# Antibody Fv design against a DUF6922 domain-containing protein

The target was a DUF6922 domain-containing protein from the Microgenomates group.

Target sequence: MIKIPSKLQGILWSVPLNKIDLKVHKSYLTHQILMFGSFDDIKWLFNVYPNNDIKSIFIDKPQKIYTPEGFNFVKNFVLNLKDQNIPPKNYVNVIHSKS

Starting Fv, numbered sequentially along each chain: VH: QVQLPESGPRLVKPSETLSLTCSVSGESASGVNQVWTWIRQHPGKGLEWIGNIQHEELIFYSPSLKTRLTISIDTSKNQFYLRLNSATAADTAVYYCARKTLKRGSDGYLHVDEDVWGQGTTVTVSS VL: DIVMTQSPLSLPVTPGEPASISCRSSQSLLLSSGMTKLDWYLQKPGQSPQLLIYLASNRLSGVPDRFSGSGSGTYFTLKISRVEAEDVGVYYCMQQAQLPFTFGQGTKVEIK

All structures and effects described here are predictions from a structural model, plausible but unverified by experiment.

## The surfaces around target W13 and Q63

The first candidate, VH K100A with VL A97T, tied with the starting design on predicted affinity. VH K100 had rested against target W13, and alanine made no lasting contact, while VL position 97 only grazed target P16 either way. The lysine's contact therefore seemed dispensable in this pairing. The starting design remained the current lead.

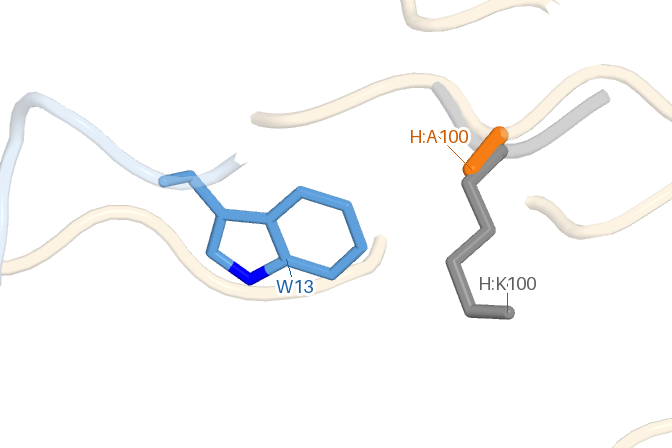
VH K100A beside target W13, with the old side chain in gray, the new one in orange and the target in blue. Here and below, any dashes link polar atoms that lie close in one sampled model; only those that persist from model to model count as bonds in the text.

The model estimated that VH H55N with VH E57L did not appreciably change binding. The histidine's hydrogen bond to target Q63 disappeared, as did the bond from the backbone of VH position 57 to target H25. The leucine lay against target S27 and Q63, which may have compensated. Neither substitution was kept.

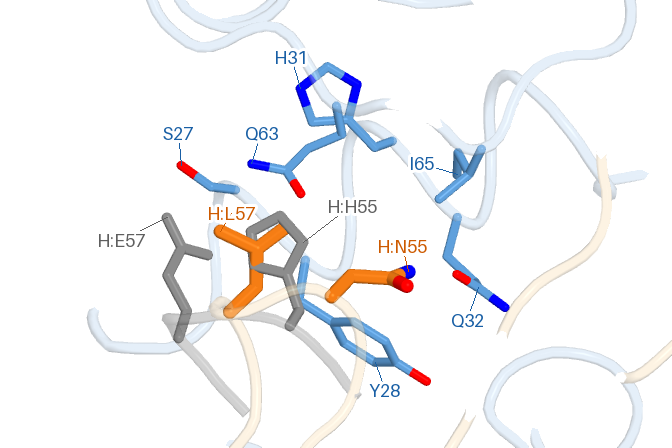
VH H55N and E57L near target S27, Q32, Q63 and I65, with the old binder laid onto the new pose.

With VH L110T, the predicted complex weakened sharply. This CDR-H3 leucine had nestled against target I11, W13 and F36 while making a backbone-to-backbone hydrogen bond with target G10. Threonine touched G10 and W13 but lost that bond and the contacts with I11 and F36. It was probably too short and polar for this hydrophobic patch, and it was discarded.

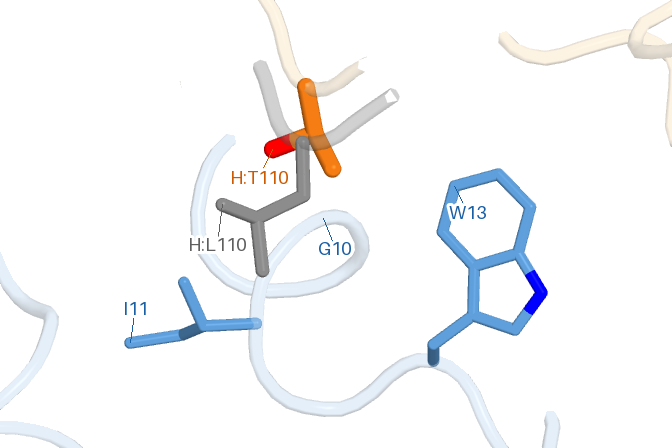
VH L110T with target G10, I11 and W13, the old binder laid onto the new pose.

## CDR-H1 and CDR-H2 near target Q63

Once VH S30G and VH V32I were in the sequence, predicted affinity was essentially unchanged. The glycine backbone formed a hydrogen bond to target N93, whereas the serine had only brushed target K64. The isoleucine gave up the valine's contacts with target Q63 and I65 and merely skimmed K64. Gain and loss may have cancelled, and the current lead stood.

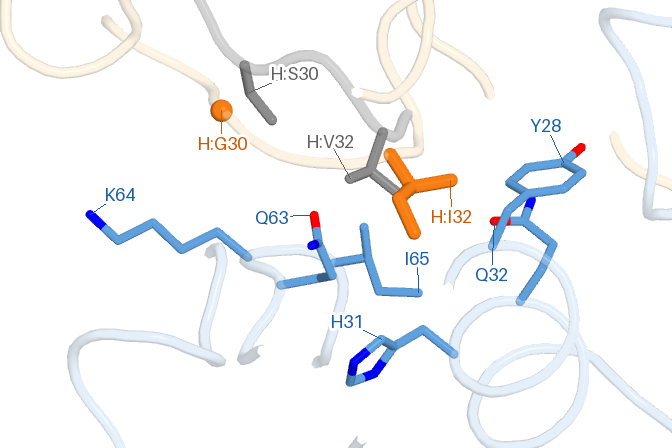
VH S30G and V32I near target Q63, K64 and I65.

For the candidate carrying VH H55N alone, the modelled interface bound much as before. Asparagine preserved the hydrogen bond to target Q63 and added one to target Q32, as its amide can both donate and accept. Nearby bonds shifted, and VH L58 lost contact with target V15. The new polar contacts brought no net benefit, so the histidine stayed.

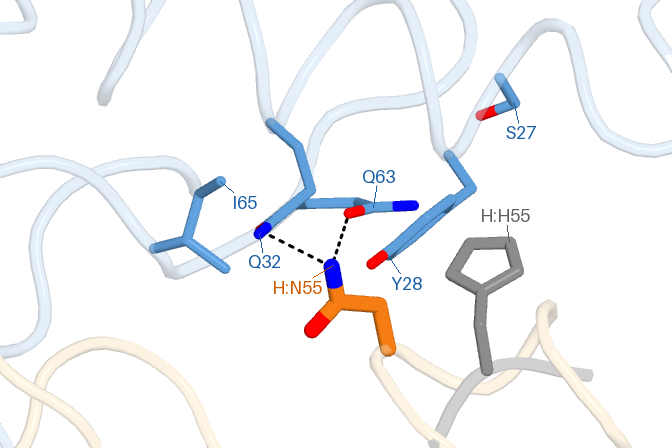
VH H55N with target Y28, Q32, Q63 and I65.

## The hydrophobic patches around target F36 and Y28

Against the current lead, the VH L110I candidate lost on predicted affinity. Isoleucine retained the backbone bond to target G10 and the contacts with target I11, W13 and F36, so the contacts did not explain the loss. Branching closer to the backbone may have made for a poorer fit. Leucine was retained.

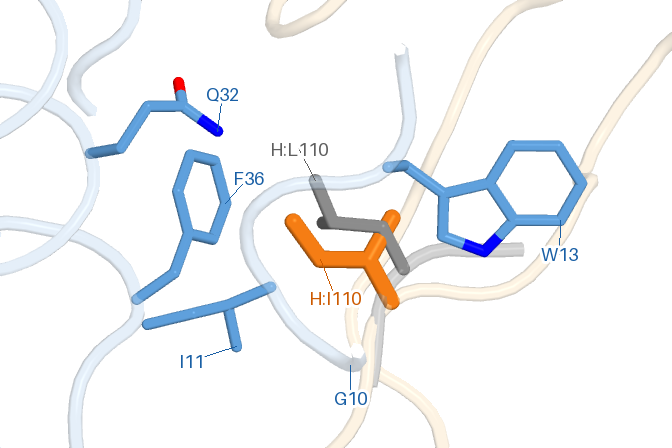
VH L110I among target G10, I11, W13 and F36.

The model estimated that VH R104Y with VL S33Q diminished binding. Like the arginine, the tyrosine lay against target F36 and hydrogen-bonded to its backbone. The glutamine settled against target K7, which the serine had hardly reached. These contacts offered no clear reason for the decline, and neither substitution could be singled out. Both were dropped.

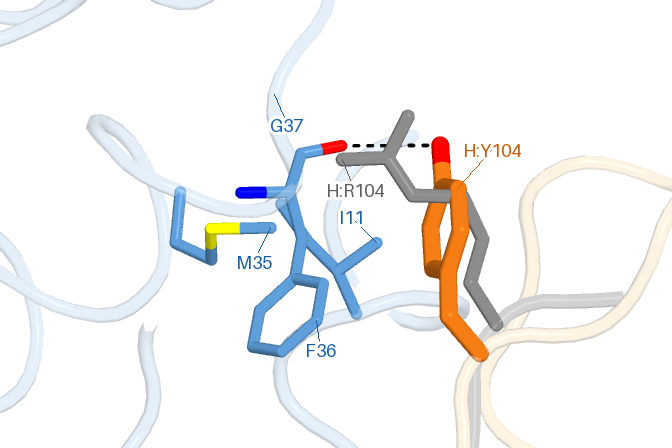
VH R104Y beside target I11, M35, F36 and G37.

With VH L58I and VH E114I, the predicted complex weakened greatly. The model could not place this candidate on the target with any certainty, so its new contacts were unknown. VH L58 had sat against target V15, H25 and Y28, and VH E114 had formed a salt bridge with target K98. Disturbed packing, loss of the charge pair or both could have been responsible. The current lead stood.

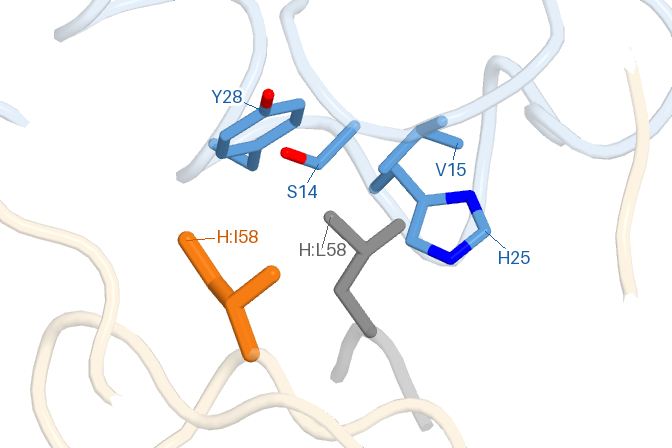
VH L58I with target S14, V15, H25 and Y28.

## CDR-H2 along target S14 and Y28

Once VH H55N and VH E57G were in place, expected affinity stayed about level. The asparagine hydrogen-bonded to target Q32 and touched target I65, replacing the histidine's contact with target Q63. Glycine shed the glutamate's hold on target H25 and S27, while VH Q54 gained bonds to target Y28 and the target S14 backbone. The loop seemed able to trade contacts at little cost. The pair was not carried forward.

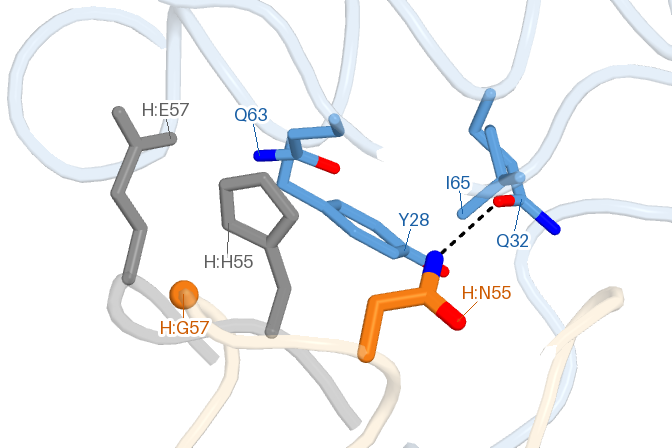
VH H55N and E57G near target Y28, Q32, Q63 and I65, with the old binder laid onto the new pose.

For the VH Q54E candidate, the modelled interface bound better. Glutamine had hydrogen-bonded to the side chain of target S14. Glutamate kept that bond and added others to the S14 backbone and target Y28. A carboxylate is a strong acceptor, which probably suited this cluster of hydroxyl and backbone NH donors. Although VH H55 lost its bond to target Q63, this candidate became the current lead.

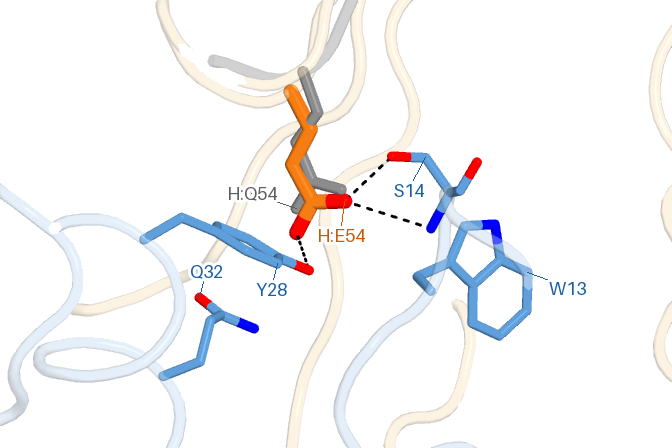
VH Q54E with target W13, S14, Y28 and Q32.

## CDR-H3 at target I11 and CDR-H1 at target K64

Against the current lead, now carrying VH E54, the VH L110Y candidate lost heavily on predicted affinity. Tyrosine kept the backbone bond to target G10 but leaned on target W13 instead of I11 and F36. VH R104 also lost its packing against F36, and VH V112 its contact with W13. The large ring apparently fitted poorly and unsettled its neighbours. It was not kept.

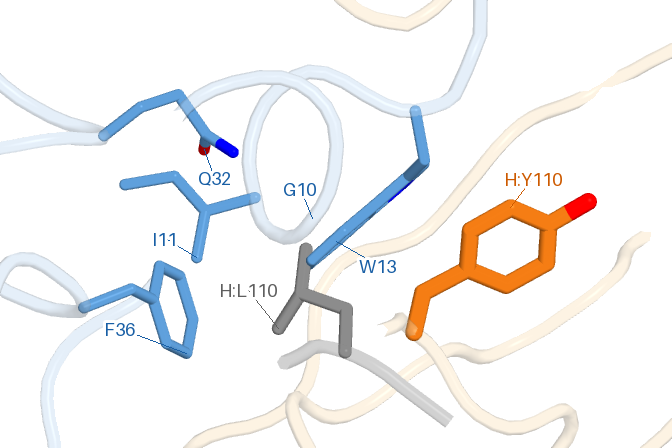
VH L110Y among target G10, I11, W13 and F36.

The model estimated that VH A29H with VH V32G boosted binding. In the current lead, both positions had only skimmed the target. Histidine now rested against target I95, and the glycine backbone hydrogen-bonded to target N93 and the target K64 backbone. Removing the valine side chain plausibly let CDR-H1 approach more closely, though the two substitutions were not tested separately. Both joined VH Q54E in the new current lead.

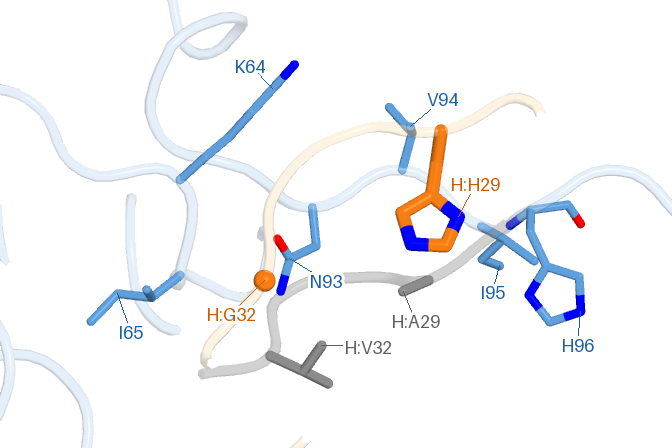
VH A29H and V32G near target K64, I65, N93 and I95.

## Residues bordering target S27, Q32 and W13

With VH V35I and VH E57L, the predicted complex weakened. The isoleucine touched target S14 as well as W13. In the current lead, VH E57 had hydrogen-bonded to target H25 and the backbone of target S27 and Y28, whereas leucine offered only packing. The backbone bonds from VH G32 to target K64 and from VH E54 to target S14 also vanished. Since E57L had been tolerated in an earlier pairing, the cost may have come from V35I or from the changed surroundings. Neither was kept.

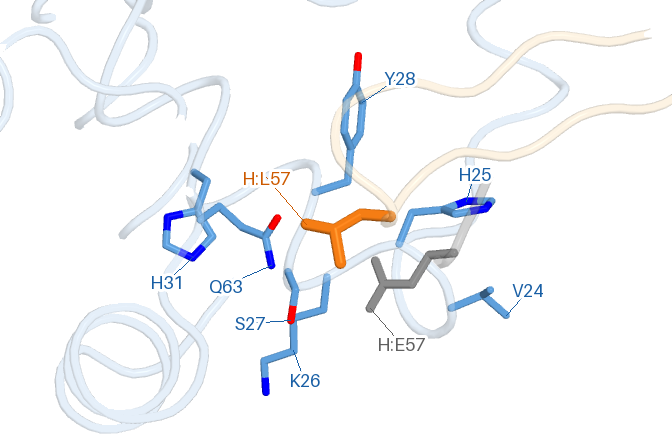
VH E57L with target H25, S27, Y28 and Q63.

Once VH N33Q and VH V112A were introduced, expected affinity was lower. Glutamine reproduced the asparagine's hydrogen bond to target Q32 and its contact with target F36. Alanine scarcely reached target W13, against which the valine had sat, and VH L110 and VL K37 lost their packing there too. A looser enclosure of the tryptophan was a plausible cause, although N33Q could not be excluded. The current lead stood.

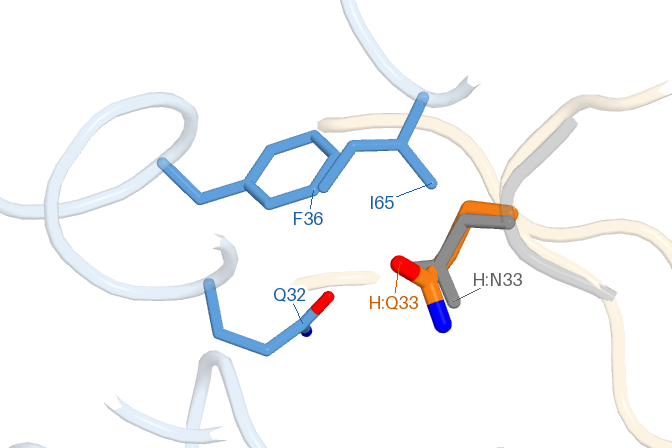
VH N33Q with target Q32, F36 and I65.

For the candidate with VH L102F and VH H111V, the modelled interface bound worse. Phenylalanine touched target W13 as leucine had, while valine lost the histidine's faint contact with it. VH L110 and VL K37 again slipped off W13, and VH E54 lost its bond to the target S14 backbone. New contacts at target P16 and K19 apparently did not make up for this, and both substitutions were dropped.

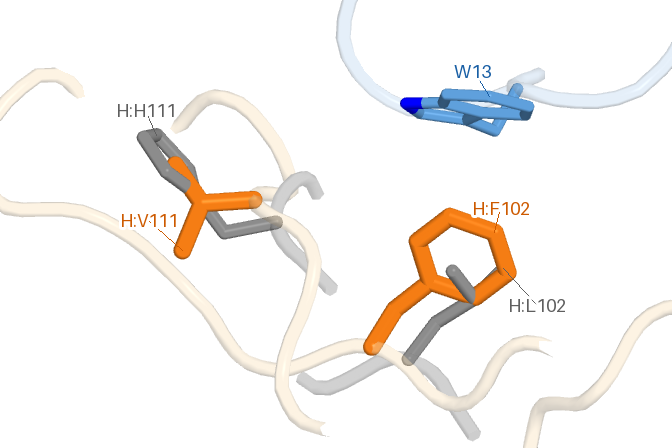
VH L102F and H111V beside target W13.

Against the current lead, the candidate with VH L102I and VH L110Q fell far behind on predicted affinity. The isoleucine stayed on target W13. Glutamine hydrogen-bonded to the backbone of target Q9 and L12, but abandoned target I11 and F36 and the backbone bond to target G10. Given the other results at VH position 110, placing a polar amide there was the likelier cause, though it was not isolated. The pair was discarded.

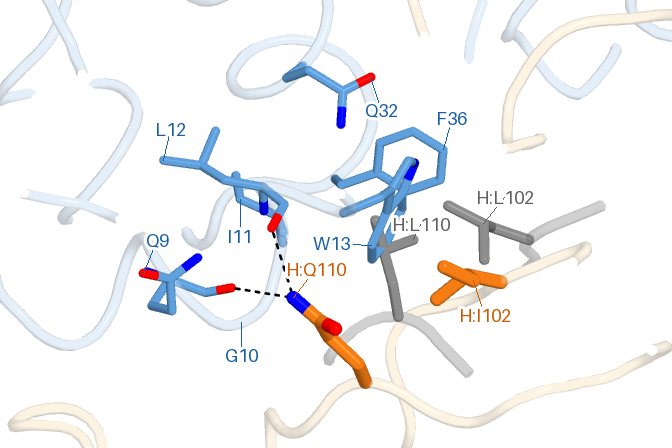
VH L102I and L110Q with target Q9, G10, I11, L12, W13 and F36.

## The final design and the target's preferences

The best design overall carried VH A29H, V32G and Q54E, and was predicted to bind far better than the starting Fv, with a confidently modelled interface.

Final sequence: VH: QVQLPESGPRLVKPSETLSLTCSVSGESHSGGNQVWTWIRQHPGKGLEWIGNIEHEELIFYSPSLKTRLTISIDTSKNQFYLRLNSATAADTAVYYCARKTLKRGSDGYLHVDEDVWGQGTTVTVSS VL: DIVMTQSPLSLPVTPGEPASISCRSSQSLLLSSGMTKLDWYLQKPGQSPQLLIYLASNRLSGVPDRFSGSGSGTYFTLKISRVEAEDVGVYYCMQQAQLPFTFGQGTKVEIK

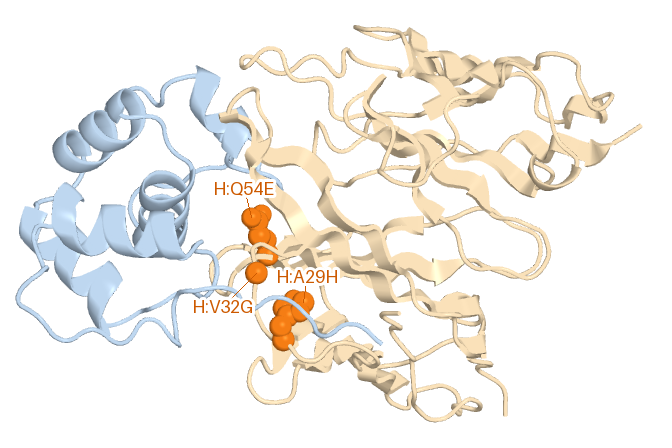
The whole final complex, with the target in pale blue, the binder in pale orange and side chains that differ from the start as orange spheres.

The predictions favored a close, largely hydrophobic enclosure of target W13, supplied by VH V35, K100, L102, L110 and V112 with VL K37 and L55. VH position 110 called for leucine, which also reached target I11 and F36 and bonded through its backbone to target G10. Smaller, polar, beta-branched and aromatic replacements all fared worse there.

Beside that core, the model favored a carboxylate at VH position 54 to accept hydrogen bonds from target S14 and Y28. In CDR-H1, it preferred glycine at VH position 32, bonding to target K64 and N93, together with histidine at VH position 29 against target I95. VH positions 55 and 57 were tolerant in the starting design, but changing them brought no gain.

The predictions argued against resizing the VH side chains at 35, 102 and 112 around target W13, and for leaving VH N33, L58, R104 and E114 alone, although all of that evidence came from paired substitutions. Above all, they disfavored giving up the leucine's fit against target I11 and F36, even in exchange for new hydrogen bonds.